# Substitutions in a minibinder against gluconokinase

An arginine projects from a helix of Actinomycetes gluconokinase, offering a charged tip and a long aliphatic stem beside a small hydrophobic patch. Our starting design, a 74-residue helical minibinder, meets this surface with its first and third helices. All structures and binding effects here, however plausible, are computed rather than measured.

Target sequence: MRADSIRQSAPRIVVMGVSGCGKSTIGEALGQLLGLPFADADDFHSAANIAKMTGGTSLTDVNRWPWLDAVGQWLGEHDSGAVVACSALRSTYRDRIRTHCPDAYFVHLAGPIVLAVRRVGARRDHYMPSTLVGSQYDTLEALHDEESGTTISFDQPRDAVLEELLVVLNGGARP

Starting binder: MITYEEFMDLLYDEAIEHHKKYPKPTEEHFKELREMVAKRIKKVYDKGLKEVAKRAYEGMKAFIDILYNYYIKN

The predicted pose of the binder on its target:
């Protein structure tokens, strides 16, 4: 395992993507493997945002900015590295995180909508896919070439996603 | 005897396989998908698993409608 070398670089990683892509699962596993703290960005929402979401109201960008600030601040204060799972679907949201953590490295878990919709529906206690996944795909902006990060397919087993991610984080060498 | 969960997994697998054949699906491809799913559900209904079939119909309709709206109605 190349975890010690990666940990020594003190990486500050955002695992991003749509609902159903596995960002929390992958992010948590990555944090454990690297010995780094992990947070889920959904835990950073204000009481006001939580009230809107529990009342069935979608968040606007005005609601998102303080949330993205909190995510970026949390990530940036971890001098020895950290991992956060955050949808971060638009480049302007990623820019907002970078105002607090300029060296944030984005891992986009990308894949077809049909798999994301199945995963959201199949992994909860109801059998209907989330209607919000479609709008997330409409919102999603892939990483631009100038953005620090990598795109990894979630259309593969989660262990394979993790293995590929570790290779990329260790400078792209394959074992 | 197939459970609801097992039947939904089979329907999802077939829908995903159909979708991979048509990465830019048209109205006709969604019509084919709905017909394929309806056929499978009818077979389960006719064998007496009516509650499983009814639940699967609602679940697959919601699933297909999300994909249809994304690709066709955008």
């Amino acid at each position: 395992m190349r975890a010690d070398s990666i940990r020594q670089s003190a990486p500050r990683i955002v695992v991003m993507g749509v609902s159903g892509c596995g960002k929390s699962t992958i992010g948590e596993a990555l944090g454990q493997l690297l010995g780094l703290p992990f947070a889920d960005a959904d835990d950073f929402h204000s009481a006001a945002n939580i009230a809107k979401m529990t009342g069935g109201t979608s968040l606007t960008d005005v609601n998102r900015w303080p949330w993205l600030d909190a995510v970026g601040q949390w990530l940036g204060e971890h001098d020895s590295g950290a991992v956060v799972a955050c949808s971060a679907l638009r480049s302007t949201y990623r820019d907002r995180i970078r105002t607090h953590c300029p060296d944030a490295y984005f891992v986009h878990l990308a894949g077809p909508i049909v798999l994301a919709v199945r995963r959201v529906g199949a992994r909860r206690d109801h059998y209907m896919p989330s209607t919000l996944v479609g709008s997330q795909y409409d919102t999603l902006e892939a990483l631009h070439d100038e953005e620090s990060g990598t795109t990894i397919s979630f259309d593969q087993p989660r262990d394979a996603v993790l293995e590929e991610l570790l290779v990329v984080l260790n400078g792209g060498a394959r074992p | 005897m197939i459970t609801y969960e097992e039947f939904m997994d089979l329907l999802y697998d077939e829908a995903i396989e159909h979708h991979k054949k048509y990465p830019k699906p048209t109205e006709e491809h969604f019509k084919e998908l709905r017909e394929m799913v309806a056929k499978r559900i009818k077979k389960v209904y006719d064998k007496g698993l009516k509650e499983v079939a009814k639940r699967a119909y609602e679940g697959m309709k919601a699933f297909i409608d999300i994909l249809y709206n994304y690709y066709i109605k955008n």

That arginine is the target's Arg118. On binder helix 1, Asp9 and Asp13 form salt bridges with it, while Tyr12 and Ile16 lie against it. From helix 3, Phe63, Ile66, Leu67, Tyr70 and Tyr71 cover the target's patch of Ile113, Val114 and Val117. Each mutant is made from the baseline, the best design so far, and compared with it.

## E5K/I16E

The double substitution E5K/I16E, on helix 1, comes out ahead in the prediction. Ile16 rested against the target's Val114 and Arg118; Glu16 keeps the valine contact and pairs its carboxylate with the arginine. Glu5 had no stable partner, whereas Lys5 reaches target Tyr127. Elsewhere along that target loop, binder Tyr4 gains a hydrogen bond to the His126 backbone, and binder Tyr12 and Ala62 meet Tyr127 and Pro129, respectively. This mutant cannot divide the credit between its substitutions, and both enter the baseline.

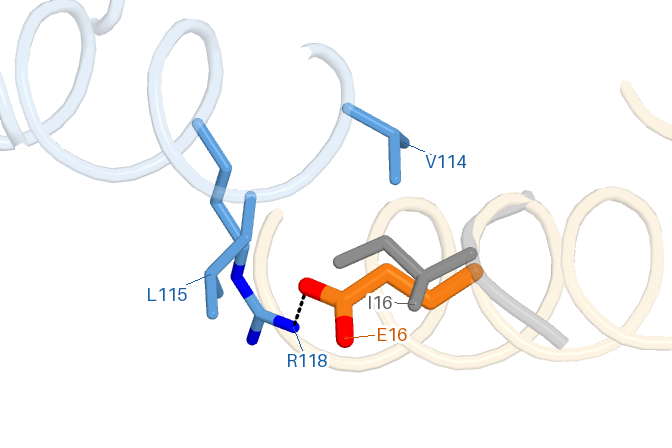
I16E beside target Val114, Leu115 and Arg118, with the old side chain gray, the new one orange and target residues blue. Throughout, dashed lines are the polar contacts of just the one model drawn; the text follows the consensus of the predictions, so the two can differ.

## F63A

F63A, on helix 3, is expected to enhance affinity and is carried forward. The phenyl ring lay across the target's Val114, Val117 and Arg118, while alanine only grazes Val117 and Pro129. Giving up hydrophobic packing usually has a cost, so the contacts don't explain this gain.

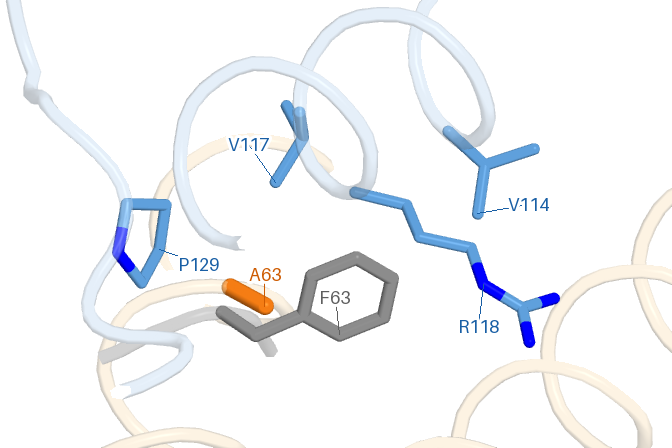
F63A with target Val114, Val117, Arg118 and Pro129.

## I66E

I66E falls far behind in the prediction, so isoleucine stays. From helix 3, Ile66 sat against target Val117, Pro129 and Thr131. Glutamate keeps Thr131, touches Val133 and hydrogen-bonds to the backbone of Val133 and Gly134. Meanwhile, binder Tyr4 and Lys5 lose their hold on the target loop around Tyr127. The new hydrogen bonds probably cannot repay the lost packing and the cost of stripping water from a carboxylate.

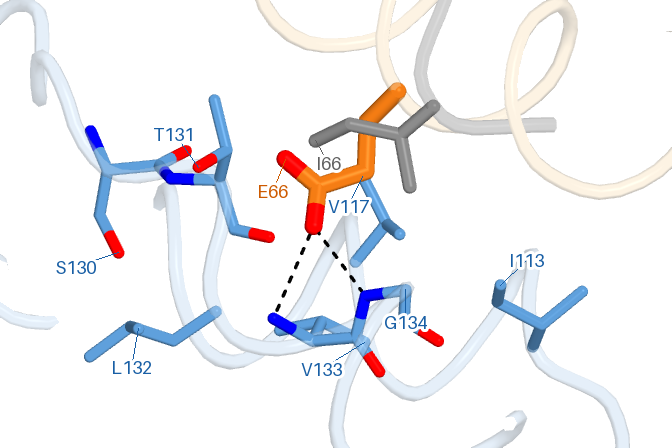
I66E with target Ile113, Val117 and the stretch from Ser130 to Gly134.

## Y4H/D9L

Together, Y4H and D9L on helix 1 are expected to reduce affinity sharply, and neither is kept. Tyr4 bonded to the target's His126 backbone and leaned on Tyr127, while Asp9 made a salt bridge to Arg118 and hydrogen bonds to both Arg118 and Tyr127. The mutant cannot be placed reliably on the target, so its contacts are unknown. Leucine cannot replace the charge pairing, and histidine has less reach than tyrosine; either or both could be responsible.

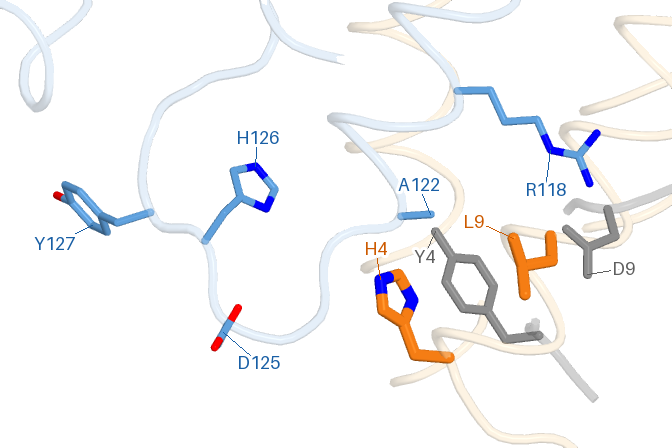
Y4H/D9L with target Arg118, Ala122, Asp125, His126 and Tyr127.

## L67P

The prediction puts L67P far behind, and the baseline keeps leucine. Proline still touches target Ile113 and Val114, as leucine did, and binder Ile66 picks up target Ser130, but binder Tyr4 and Lys5 let go of the Tyr127 loop. Proline lacks the amide hydrogen that a helix needs, so it may distort helix 3 and change how the whole binder sits.

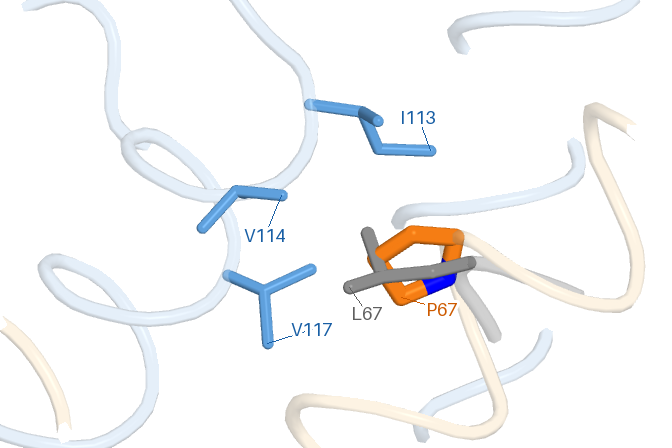
L67P next to target Ile113, Val114 and Val117.

## A63E

With A63E, affinity is expected to drop greatly, and the substitution is discarded. Ala63 only brushed the target's Val117 and Pro129, and the glutamate mutant yields no trustworthy complex. A likely reason is that these nonpolar neighbours offer little compensation for burying a charge.

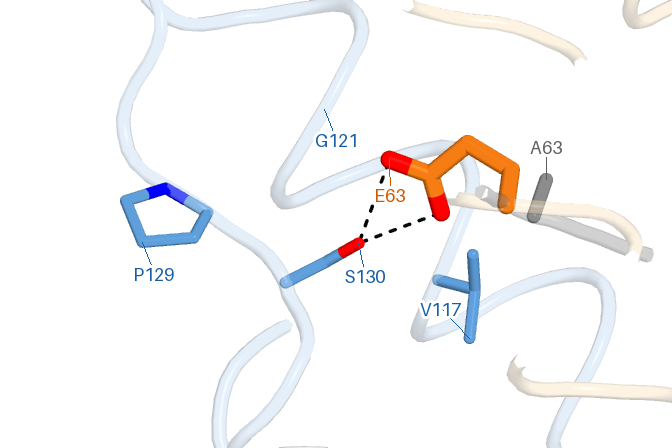
A63E among target Val117, Gly121, Pro129 and Ser130.

## E16K

The charge reversal E16K comes out far behind in the prediction. Glu16 combined packing against target Val114 with a salt bridge to Arg118; with lysine, no dependable binding arrangement emerges. Repulsion from the arginine is the natural inference, since both neutral isoleucine and acidic glutamate can sit here. Glu16 stays.

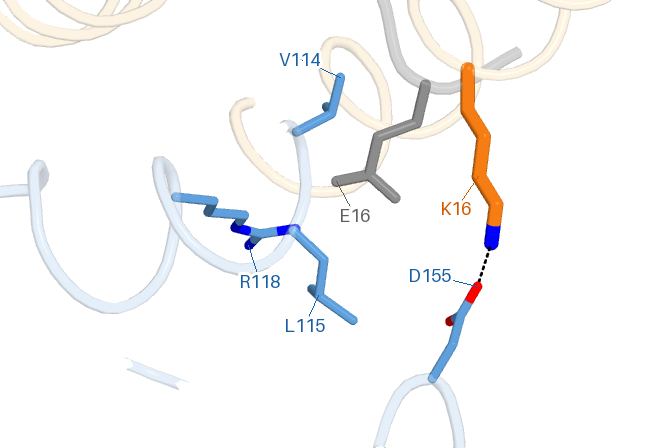
E16K with target Val114, Leu115, Arg118 and Asp155.

## R55K

R55K, a conservative substitution on helix 3, comes out ahead in the prediction and joins the baseline. Arg55 made glancing contact with target Asp125 and His126, and Lys55 has no persistent partner. Removing the bulky guanidinium might give that loop room, but the contacts offer no clear explanation.

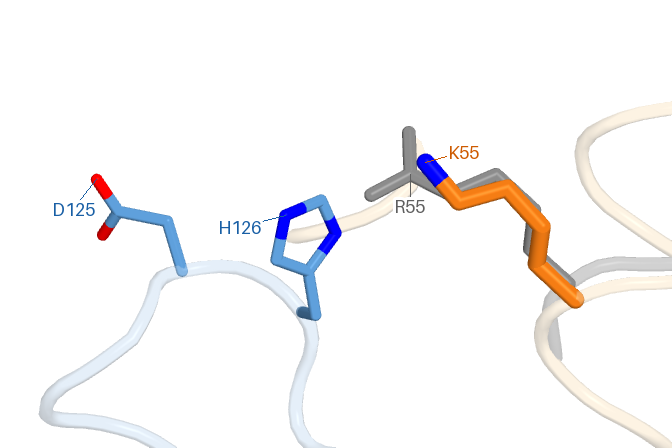
R55K near target Asp125 and His126.

## A63F

Restoring the ring with A63F is expected to enhance affinity, and this mutant becomes the baseline. Alanine rested on target Pro129, whereas phenylalanine spans Val114, Val117, Arg118 and Tyr127, linking the target's helix and loop. Binder Tyr4 gains contact with target Arg124 and Asp125 and a hydrogen bond to the Tyr127 backbone. In exchange, binder Met8 leaves Tyr127, and Asp9 loses a backbone hydrogen bond with Arg118.

Recall that removing this same ring was also favored. The two backgrounds differ only by R55K, so the preference may depend on context or reflect variability in the predictions. We cannot conclude that larger is always better here.

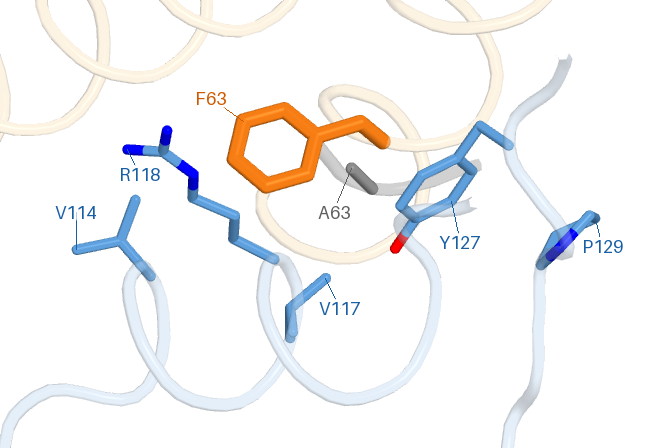
A63F with target Val114, Val117, Arg118, Tyr127 and Pro129.

## F63D

F63D lands far behind in the prediction, leaving phenylalanine in place. Of the ring's target partners, aspartate retains only Val117, though it finds a salt bridge to Arg124. Binder Ile66 gains target Ser130, but binder Tyr4 loses its Asp125 contact and its bond to Tyr127, and Tyr12 comes off target Ala122. As with glutamate, a carboxylate seems poorly suited to this largely nonpolar spot, even with a counter-charge in reach.

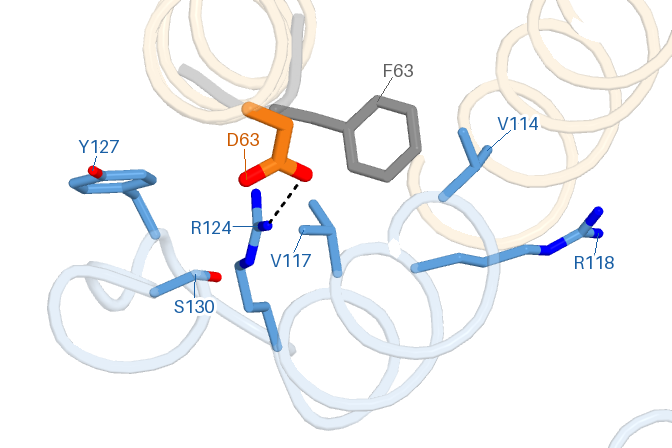
F63D with target Val114, Val117, Arg118, Arg124 and Tyr127.

## E32I

E32I comes out about level in the prediction and is not adopted. The position lies on helix 2, where neither glutamate nor isoleucine makes lasting contact with the target, which presumably explains the indifference.

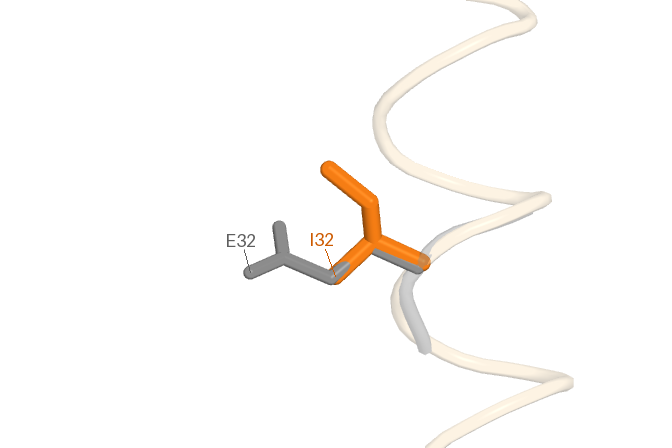
E32I, with no target residue close enough to be drawn.

## K5I

K5I is expected to reduce affinity, so lysine remains. In this baseline Lys5 merely skims target Arg124, while isoleucine settles against Asp125 and Tyr127. The added packing doesn't explain the loss, although a hydrophobic group may be a poor neighbour for the charged Asp125.

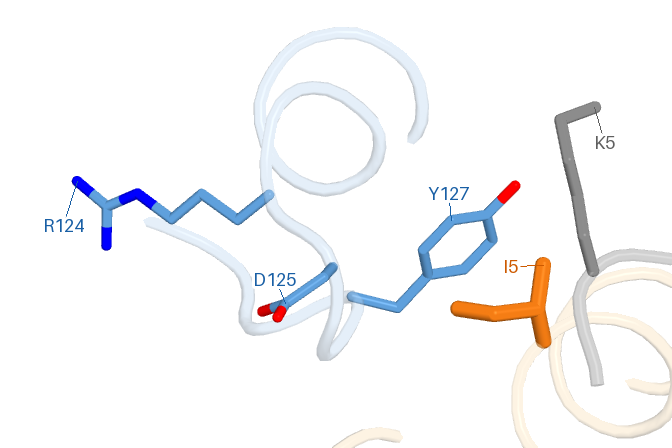
K5I beside target Arg124, Asp125 and Tyr127.

## D9N

Predicted affinity is essentially unchanged by D9N, and the baseline keeps aspartate. The salt bridge to target Arg118 becomes a hydrogen bond. A neutral polar partner appears sufficient, perhaps because binder Asp13 and Glu16 already supply negative charge to the arginine.

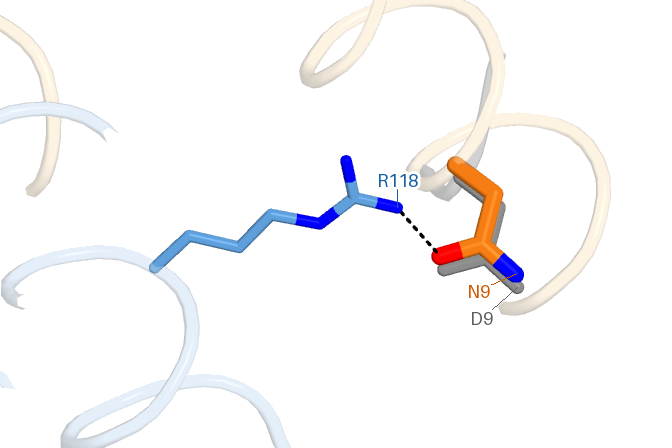
D9N and target Arg118.

## Y70V

Y70V, near the end of helix 3, is expected to reduce affinity severely and is dropped. Tyr70 lay against target Ile113 and Tyr137, and the valine mutant has no convincing placement. Valine is probably too short to bridge those residues, and its β-branched side chain is not ideal in a helix.

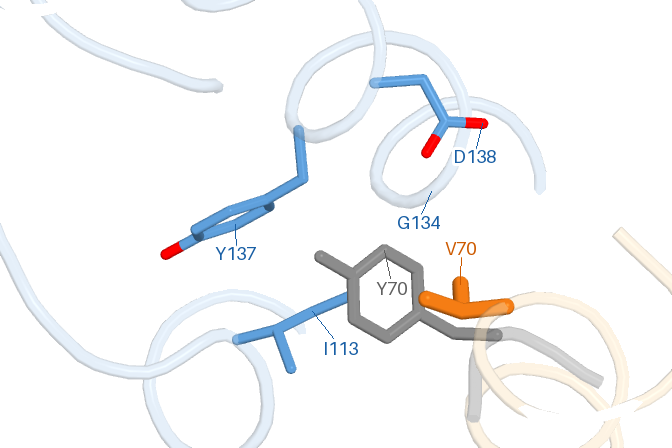
Y70V with target Ile113, Gly134, Tyr137 and Asp138.

## K5E

The reversion K5E finishes far behind in the prediction, and Lys5 is retained. Where lysine scarcely reached target Arg124, glutamate lies against it and forms a salt bridge. Binder Ile66 also gains target Ser130 and Thr131, but binder Tyr4 loses its packing on Arg124, Asp125 and His126. The new ion pair may draw the loop away from Tyr4. This mutant isolates position 5 and shows that the lysine is favored in its own right, at least in this background.

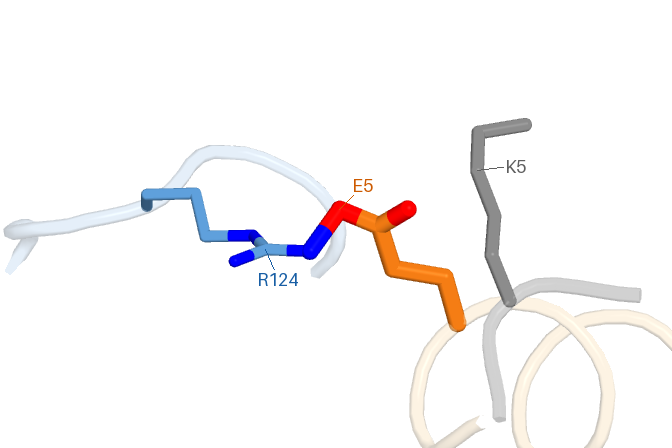
K5E and target Arg124.

## A62G

A62G roughly ties with the baseline in the prediction and is not carried forward. The alanine methyl on helix 3 nestled against target Tyr127 and Pro129, which glycine hardly reaches. That small contact apparently contributes little.

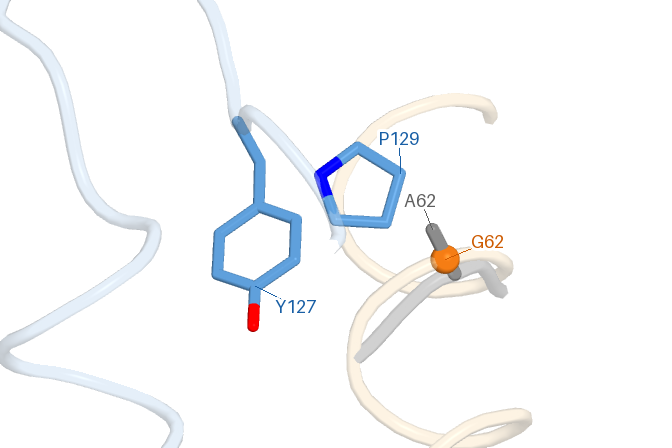
A62G next to target Tyr127 and Pro129.

## A15V/N74K

A15V/N74K comes out behind in the prediction, and neither substitution is kept. On helix 1, residue 15 only grazes target Val114, whether alanine or valine. At the binder's C-terminus, Asn74 hydrogen-bonded to target Asp138, which lysine scarcely contacts despite its complementary charge. Binder Tyr4 also leaves target Arg124, Asp125 and His126, and joins binder Lys5 and Met8 against Tyr127. The lost hydrogen bond is a plausible cause, but the two substitutions cannot be separated.

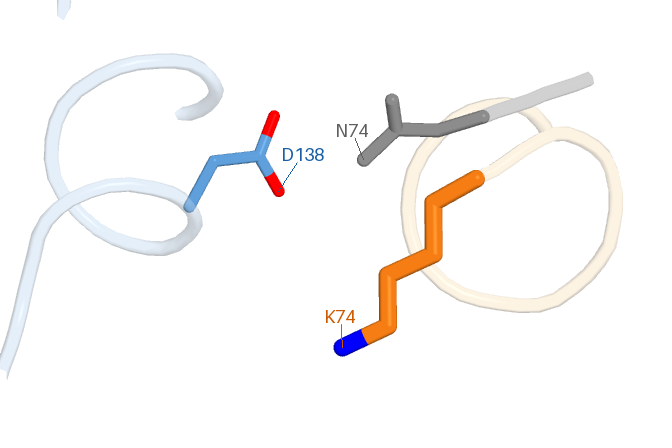
N74K and target Asp138.

## The final design: E5K/I16E/R55K

The best design overall is the baseline established by A63F. Because that substitution restores the original phenylalanine, the net change is E5K/I16E/R55K. It comes out far ahead of the starting binder in the prediction, with a confidently modelled interface.

Final binder: MITYKEFMDLLYDEAEEHHKKYPKPTEEHFKELREMVAKRIKKVYDKGLKEVAKKAYEGMKAFIDILYNYYIKN

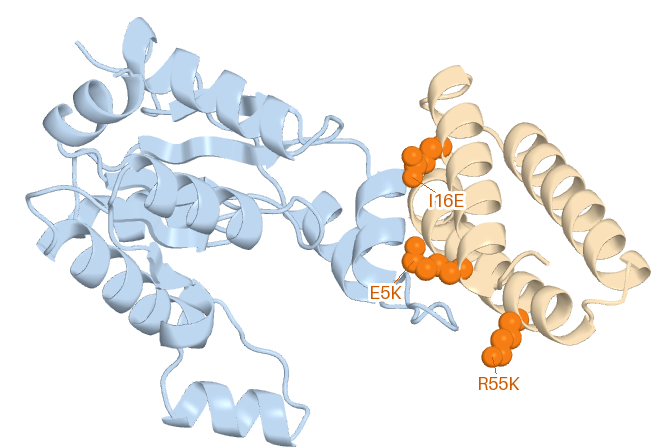
The whole final complex, with the target pale blue, the binder pale orange and side chains that differ from the start as orange spheres.

## What this target wants from a binder

The predictions favor acidic and polar groups around target Arg118, supplied by binder Asp9, Asp13 and Glu16, with Tyr12 packed alongside. Asparagine serves about as well at position 9. Over the target's Ile113, Val114 and Val117, they favor a hydrophobic face on an unbroken helix 3: a nonpolar residue at 63 (phenylalanine in the final background), aliphatic Ile66 and Leu67, and a large aromatic at 70 that reaches target Tyr137.

Along the target loop from Arg124 to Tyr127, the favored arrangement has binder Tyr4 packed and hydrogen-bonded to the backbone; several mutants that fall behind disturb this contact. Lysine is preferred at binder positions 5 and 55, though neither makes much direct contact in the final model.

The predictions argue against acids at binder positions 5, 63 and 66, a positive charge at 16, proline at 67 and a short side chain such as valine at 70. They also disfavor the mutants that gain a salt bridge to target Arg124 at the expense of existing packing.